# A nanobody against the helices and strands of Vsr

An arginine projects from a helix of Vsr, a DNA mismatch repair protein from Actinomycetes, into a cluster of residues on the nanobody studied here.

Target sequence: MRRTRRSGTAPEIALRRALHRRGLRFLVDVAAPGTNRRRRVDVLLRGARIALFIDGCFWHSCPEHGRVPKRNHDWWQVKLYGVVVRDRDTDAQLSSAGWLVVRVWEHDDPEEAADRIAALVRARRAKAPNPRTLGAGG

Starting binder: QVQLVESGGGLVQAGGSLRLSCVVSGSILSLSEPGWYRQAPGKQRELVAAILPNGRTAYVDSVKGRFTISKDNAKKTVYLQMNSLKPEDTADYFCNLQPRYGGIPSVWGQGTQVTVSS

Predicted complex (target, then binder):
């Protein structure tokens, strides 16, 4: 049993609260639907078929805050590389099963992220045609 | 919405080379982690190459030393250079972006077929 798993980290809780304030309902820390392997999704919005991950800067190699520990540096580089490669595999499996994958950094503003996710949910519930690309900032 | 358009696939003899291109509409490439995936008939889509959040590249073992992923933010294009092609590289190749601009979902292209004859 992994000792690092808890009910949620502070960034995860902040985003979940922001989503809840916007009237969204979700499941927390659940098996990734439609995958060949037992992969976990931090927040699952089942109705809109959105799989949301809150990526920690250390484990997911954030370009601003990611830091490879000096002790056992080569081992950690391989380990962290493996995590990001596994993320890309998880994204592909979820996408093939019809889920939209959204990844936010733990350092992102949770209110801004929640606004964008809420807008995405509204667009999917309205059963609008696939939104066309609107250019930068879209 | 962001659109990805792949090109450069085709039929090539074993040992040959192809360069795949993926043109990204809009300006999100510089804020995204691009990847190339492939899917052979009857098989699961698999990662081939990716540019990681720290700018480093990753490759599946079967293509290391033969394939190179790159991007050009100014041209809004992601590339996959494929050298020393083998029949087992035959697949549909898909471009993918994972944006790191909060709330924007992962985006996929429609694919380009690569067929390597022996």
């Amino acid at each position: 049993m992994r000792r690092t798993r808890r009910s949620g980290t502070a960034p995860e809780i902040a985003l979940r609260r922001a989503l809840h304030r916007r009237g969204l309902r979700f499941l927390v820390d659940v098996a990734a639907p439609g995958t060949n392997r037992r992969r976990r999704v931090d927040v699952l919005l089942r109705g809109a078929r959105i799989a949301l991950f809150i990526d920690g800067c250390f484990w997911h190699s954030c370009p601003e805050h990611g830091r490879v520990p000096k002790r056992n540096h080569d081992w950690w580089q391989v380990k962290l590389y493996g995590v990001v490669v596994r993320d890309r595999d998880t994204d592909a499996q979820l996408s093939s099963a019809g889920w939209l994958v959204v990844r936010v950094w733990e350092h992102d503003d949770p209110e801004e992220a929640a606004d964008r996710i809420a807008a995405l949910v509204r667009a999917r519930r309205a059963k609008a045609p696939n939104p066309r690309t609107l250019g930068a900032g879209g | 919405q962001v659109q990805l358009v792949e090109s450069g696939g085709g039929l090539v003899q074993a040992g040959g080379s192809l360069r795949l291109s993926c043109v990204v509409s809009g300006s999100i490439l510089s804020l995204s982690e691009p990847g190339w995936y492939r899917q052979a008939p009857g098989k699961q889509r698999e990662l081939v190459a990716a540019i990681l959040p720290n700018g480093r590249t990753a490759y599946v073992d079967s293509v290391k030393g033969r394939f190179t992923i790159s991007k050009d933010n100014a041209k809004k294009t992601v590339y996959l250079q494929m050298n020393s092609l083998k029949p087992e590289d035959t697949a549909d190749y898909f471009c993918n972006l994972q944006p790191r601009y909060g709330g924007i979902p992962s985006v996929w292209g429609q694919g380009t077929q690569v067929t390597v004859s022996s």

That arginine, target Arg88, initially meets the binder's CDR1, framework and Asn96. CDR2 lies against target Tyr81 and Val84, while CDR3 follows a strand and reaches target Arg116. Numbering is sequential along each chain, without an antibody scheme. All structures and binding effects here are computed estimates that experiments would have to confirm.

## CDR2 and the helix face

Q: What would you expect from applying L52E/P99A/G102S to the starting binder?

A: Expect weaker binding. Binder Glu52 still meets target Val84 but loses leucine's contact with Tyr81, and a charge probably suits this nonpolar patch poorly. Binder Ser102 also loses glycine's backbone hydrogen bond to target Arg116.

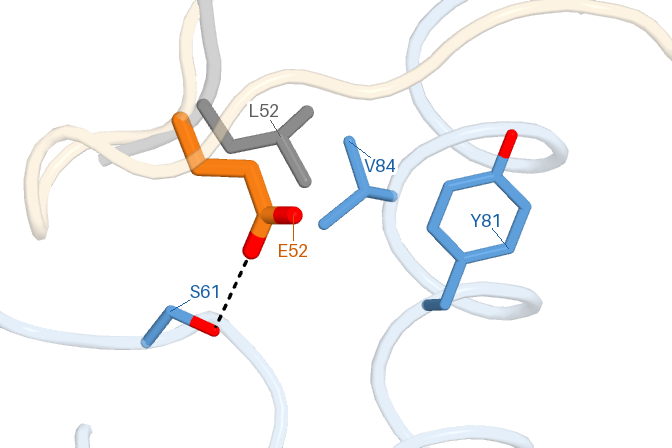
L52E beside target Tyr81 and Val84, with the old side chain gray, the new one orange and target residues blue. Each close-up shows one of several predicted models, with close polar atoms joined by dashes; a bond that most other predictions lack is treated as absent in the text.

Q: Does P34K/L52F/Y59A make a better or a worse binder?

A: A far worse one, by prediction. Binder Pro34 had a backbone hydrogen bond to target Arg88, so lysine might bring like charges together, and phenylalanine might crowd leucine's site. With no reliable pose, these remain guesses.

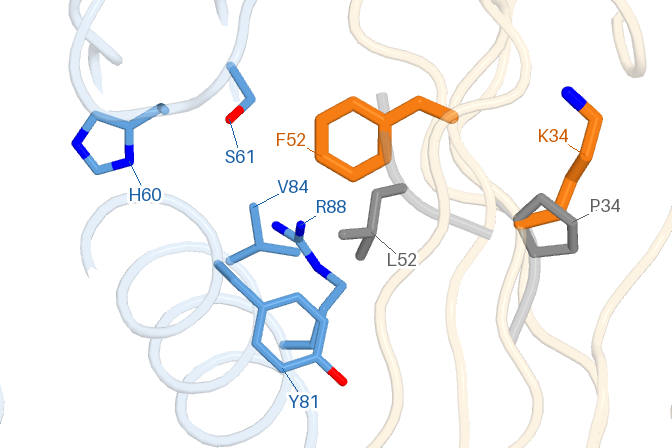
L52F and P34K with target Tyr81, Val84 and Arg88.

Q: With P53I/T57A/A58V, would you call the binder stronger or weaker?

A: Stronger, as modelled, and this becomes the best design so far. Binder Ile53 rests on target Pro63 in place of Ser61, Val84 and Trp105. Binder Val58 spans target Tyr81 and Val84, where alanine reached only Tyr81. The larger nonpolar side chains plausibly fill this surface better.

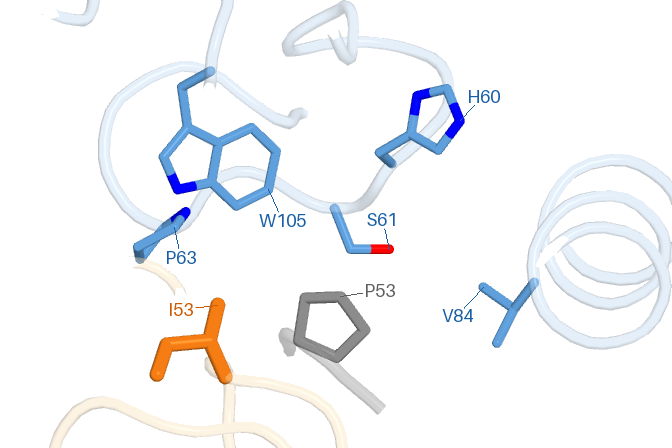
P53I among target Ser61, Pro63, Val84 and Trp105.

## CDR3 and the target's arginines

Q: I'm considering ordering L31T/R56M/G103V. Does it bind better or worse than the best design so far?

A: Predicted binding is about the same, so it is not kept. Binder Val103 settles against target Val104, Ala113, Arg116 and Ile117, which glycine only grazed. Binder Tyr101, however, lets go of target Arg116, perhaps cancelling the gain.

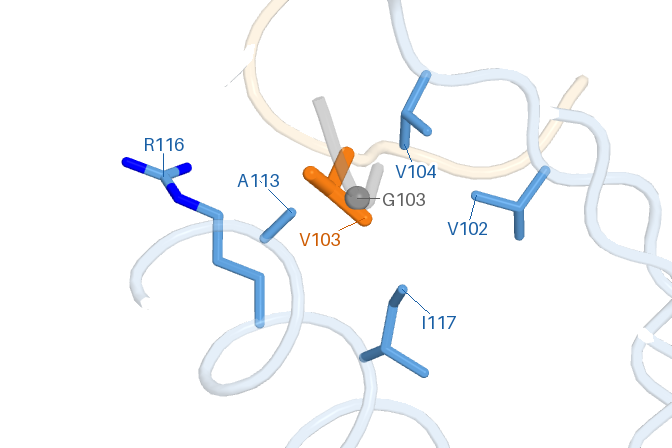
G103V with target Val104, Ala113, Arg116 and Ile117.

Q: What should I expect from L52K/N54G/Q98N/R100S?

A: Expect much weaker binding, with no dependable pose. Serine cannot reproduce binder Arg100's salt bridge to target Asp55, and binder Lys52 brings charge to where leucine met target Val84. Either could contribute.

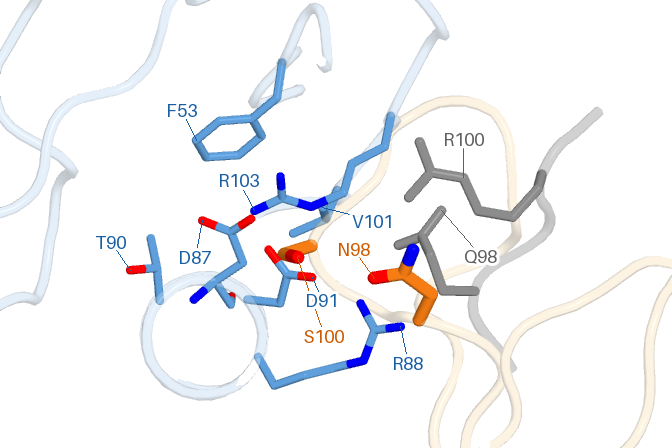
R100S and Q98N laid onto the earlier design's pose, near target Arg88, Asp91 and Arg103.

Q: Could you assess whether E33D/P34A/I104L makes the binder better or worse?

A: Better, by prediction, and all three substitutions carry forward. Binder Asp33 keeps the salt bridge to target Arg88 with a shorter side chain, and binder Tyr37 and Ala50 gain contacts with that arginine. Binder Leu104 lies against target Arg116, which isoleucine only brushed. Either region could account for the gain.

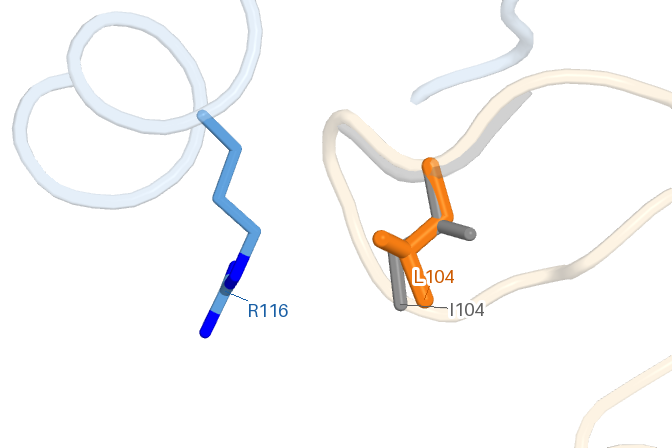
I104L beside target Arg116.

Q: Would D33M/G102D/S106L give a stronger or a weaker binder?

A: Much weaker, as computed, and its placement is uncertain. Methionine removes the binder's negative partner for target Arg88. Binder Gly102 and Ser106 had made backbone hydrogen bonds to target Arg116 and Val101, which larger side chains might disturb.

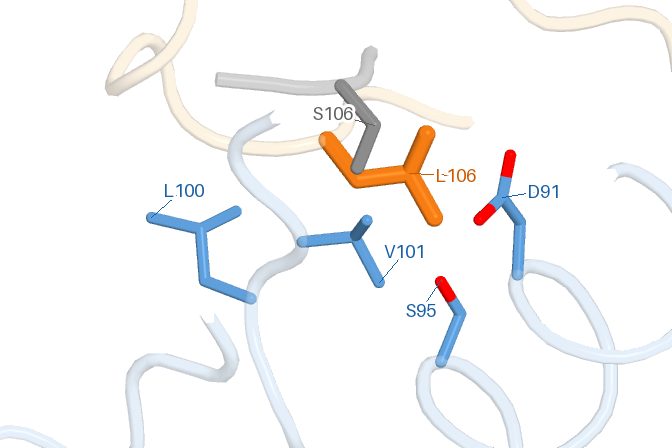
S106L laid onto the earlier design's pose, near target Ser95, Leu100 and Val101.

Q: Before I order L52K/G103F/L104R, does it bind better or worse?

A: Far worse; predicted binding drops and no clear pose emerges. Binder Arg104 would put a positive charge where leucine touched target Arg116, and binder Phe103 may be too large for glycine's place. Lysine again replaces binder Leu52.

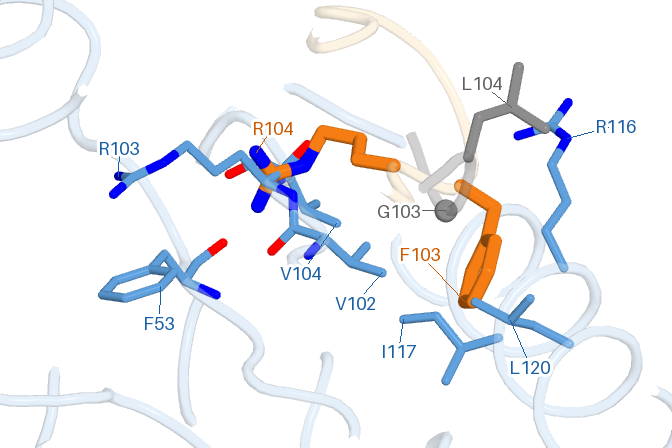
L104R and G103F laid onto the earlier design's pose, near target Val104, Arg116 and Ile117.

Q: What would you expect if I53Y/G102S/G103A were tested?

A: Expect weaker binding. Binder Tyr53 stays on target Pro63, binder Ser102 adds a hydrogen bond to target Arg116, and binder Ala103 meets target Ala113 and Arg116. Binder Tyr101 loses its hold on that arginine, but the contacts do not clearly explain the decline.

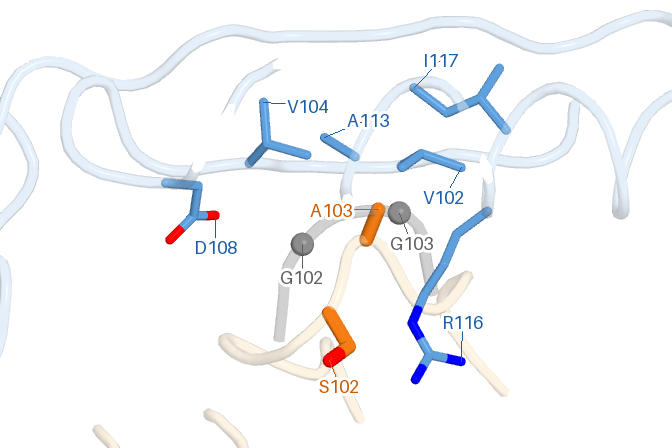
G103A and G102S with target Ala113 and Arg116.

Q: Does L52I/V58A/G103M turn this into a better or a worse binder?

A: A worse one, as modelled. Binder Met103 gains contacts, extending to the acidic target residues Asp108 and Glu112. Binder Ala58, meanwhile, gives up nearly all of valine's packing against target Tyr81, Val84 and Val85, a plausible cost.

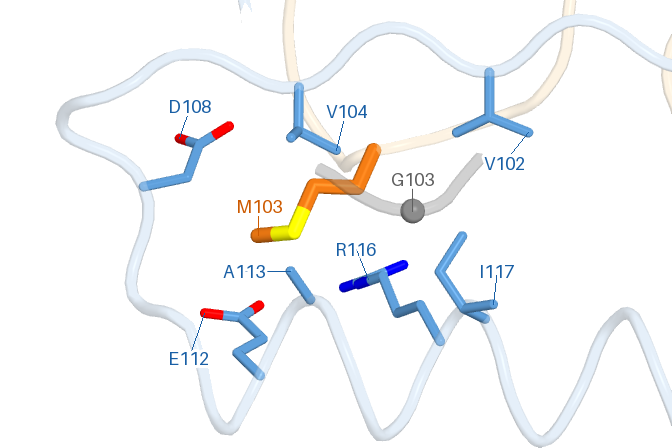
G103M with target Val104, Asp108, Glu112, Ala113 and Arg116.

Q: If Y101H/G103E/S106T were made, would binding be stronger or weaker?

A: Much weaker, by prediction. The binder shifts, and its His101 bonds to target Asp55 while its Arg100 loses the salt bridge there. Binder Thr106 loses the backbone pairing with target Val101. Binder Glu103 finds no steady partner, perhaps because much of the nearby surface is nonpolar or acidic.

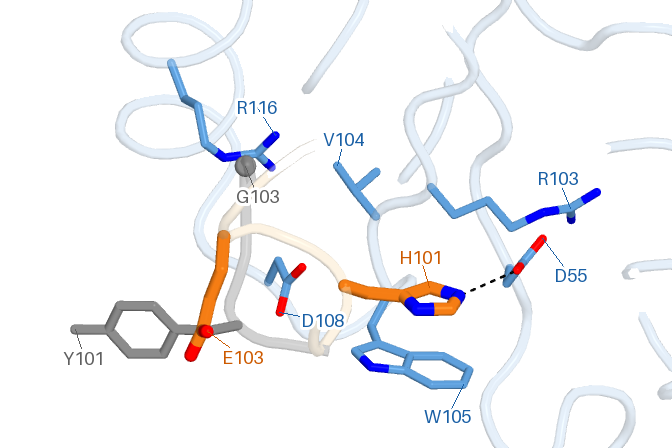
Y101H and G103E, with the old binder laid onto the new pose, near target Asp55, Arg103, Trp105 and Arg116.

## Around target Arg88 and Tyr81

Q: I'm weighing an order of A50E/Q98F/P99D. Does it bind better or worse?

A: Far worse, as computed. Binder Glu50 gains a salt bridge to target Arg88, but the pose moves and binder Asp33 loses its own. Binder Phe98 touches target Arg88 and Asp91 as well as glutamine's partner, Arg103. The new contacts seem to come at the expense of the established arrangement.

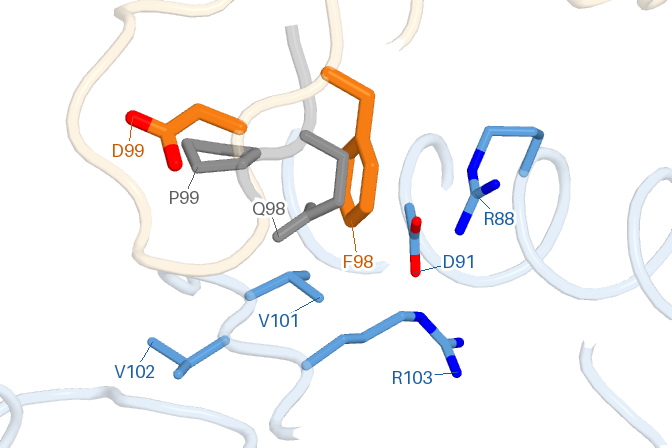
Q98F and P99D with target Arg88, Asp91 and Arg103.

Q: What would you expect from D33H/L52I/V58D/Y59R?

A: Expect much weaker binding, in a different pose. Binder His33 lacks the salt bridge to target Arg88, binder Asp58 leaves valine's nonpolar patch for target His73, and binder Arg59 loses the backbone hydrogen bond to target Tyr81. Removing both a charge pair and hydrophobic packing probably undermines the original fit.

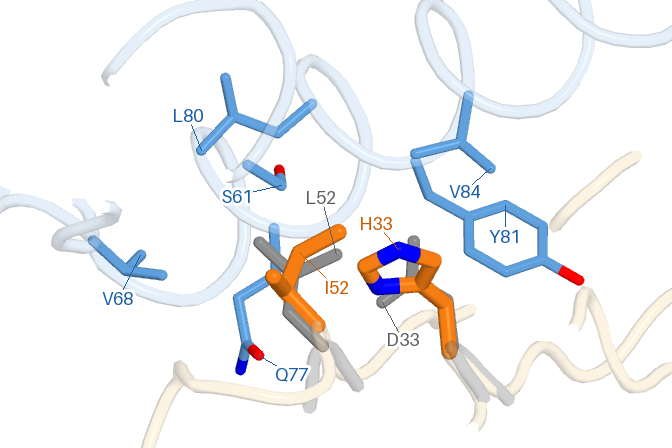
L52I and D33H, with the old binder laid onto the new pose, near target Val68, Leu80, Tyr81 and Val84.

Q: Could you judge whether Y59I/Q98Y/L104G gives a better or a worse binder?

A: A far worse one is predicted. Binder Tyr98 hydrogen-bonds to target Asp91 and Arg103, but the pose shifts. Binder Ile59 and Gly104 lose touch with target Tyr81 and Arg116 respectively, and the new bonds apparently do not compensate.

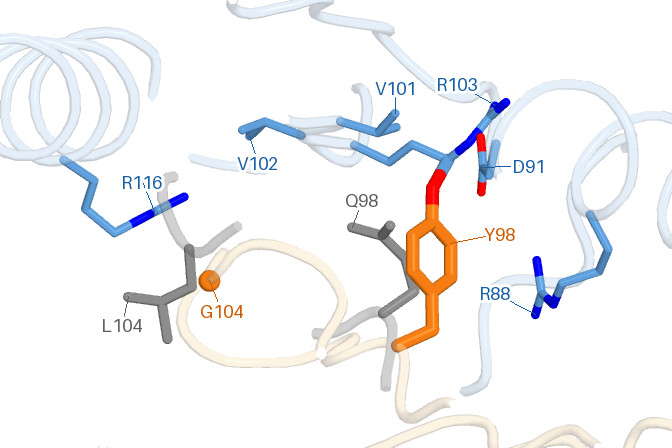
Q98Y and L104G with target Asp91, Arg103 and Arg116.

## The patch by target Ala113

Q: Would you call the L31T/R56M/G103V/S106G design stronger or weaker?

A: Stronger, as modelled, and it becomes the best design so far. Binder Met56 lies against target Tyr81, which arginine only skimmed. Binder Val103 covers target Val104, Ala113, Arg116 and Ile117, and binder Gly106 keeps the backbone pairing with target Val101. The first three substitutions were neutral together earlier, so the difference may lie in S106G, the intervening E33D/P34A/I104L, or both.

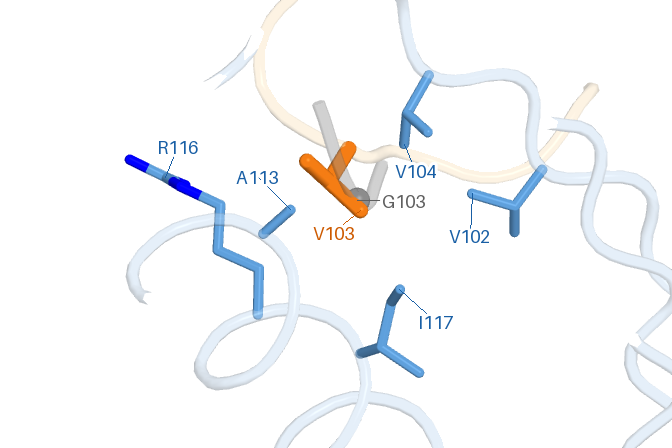
G103V among target Val102, Val104, Ala113, Arg116 and Ile117.

Q: If I order L52P/I53L/V58L/V103L, should it bind better or worse?

A: Far worse, by prediction, although the contacts change too little to explain it. The three CDR2 positions keep their partners, and binder Leu103 trades target Ile117 for Asp108. Proline may strain the loop, or the leucines may fit less snugly.

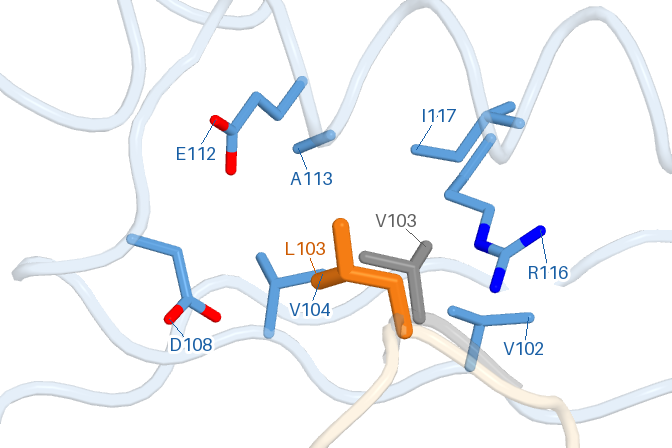
V103L with target Val104, Asp108, Ala113, Arg116 and Ile117.

## The whole interface

The best design overall combines P53I/T57A/A58V, E33D/P34A/I104L and L31T/R56M/G103V/S106G, and is predicted to bind far better than the start.

Final binder: QVQLVESGGGLVQAGGSLRLSCVVSGSILSTSDAGWYRQAPGKQRELVAAILINGMAVYVDSVKGRFTISKDNAKKTVYLQMNSLKPEDTADYFCNLQPRYGVLPGVWGQGTQVTVSS

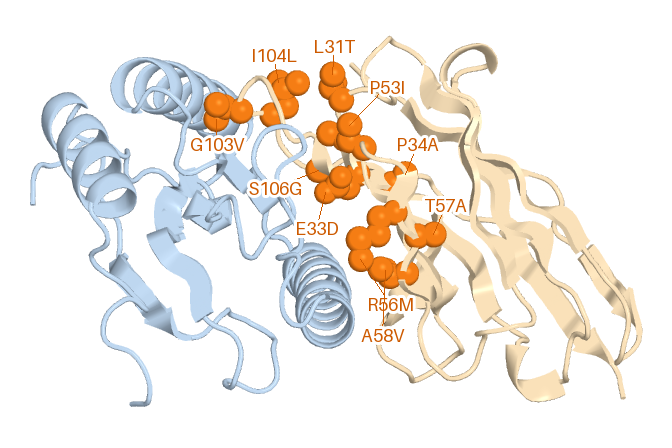
The final complex, with the target pale blue, the binder pale orange and side chains that differ from the start as orange spheres.

Because substitutions came in groups, preferences at single positions are inferences. The predictions favor two salt bridges: binder Asp33 to target Arg88, and binder Arg100 to target Asp55. Binder Tyr37, Leu47 and Ala50 surround the target's arginine, and binder Trp108 rests farther along the same helix.

Around these, they favor nonpolar side chains of moderate size: binder Leu52, Met56 and Val58 on the target's Tyr81, Val84 and Val85 face, binder Ile53 on target Pro63, and binder Val103 beside target Ala113 and Ile117. Glycine suffices at binder positions 102 and 106, which bond through the backbone.

They disfavor designs that remove either salt bridge, put charge at binder positions 52, 58, 103 or 104, place an aromatic ring at 98, or go larger than valine at 103. Every design replacing binder Leu52, Tyr59 or Gly102 is also predicted to bind more weakly, even when it gains contacts elsewhere.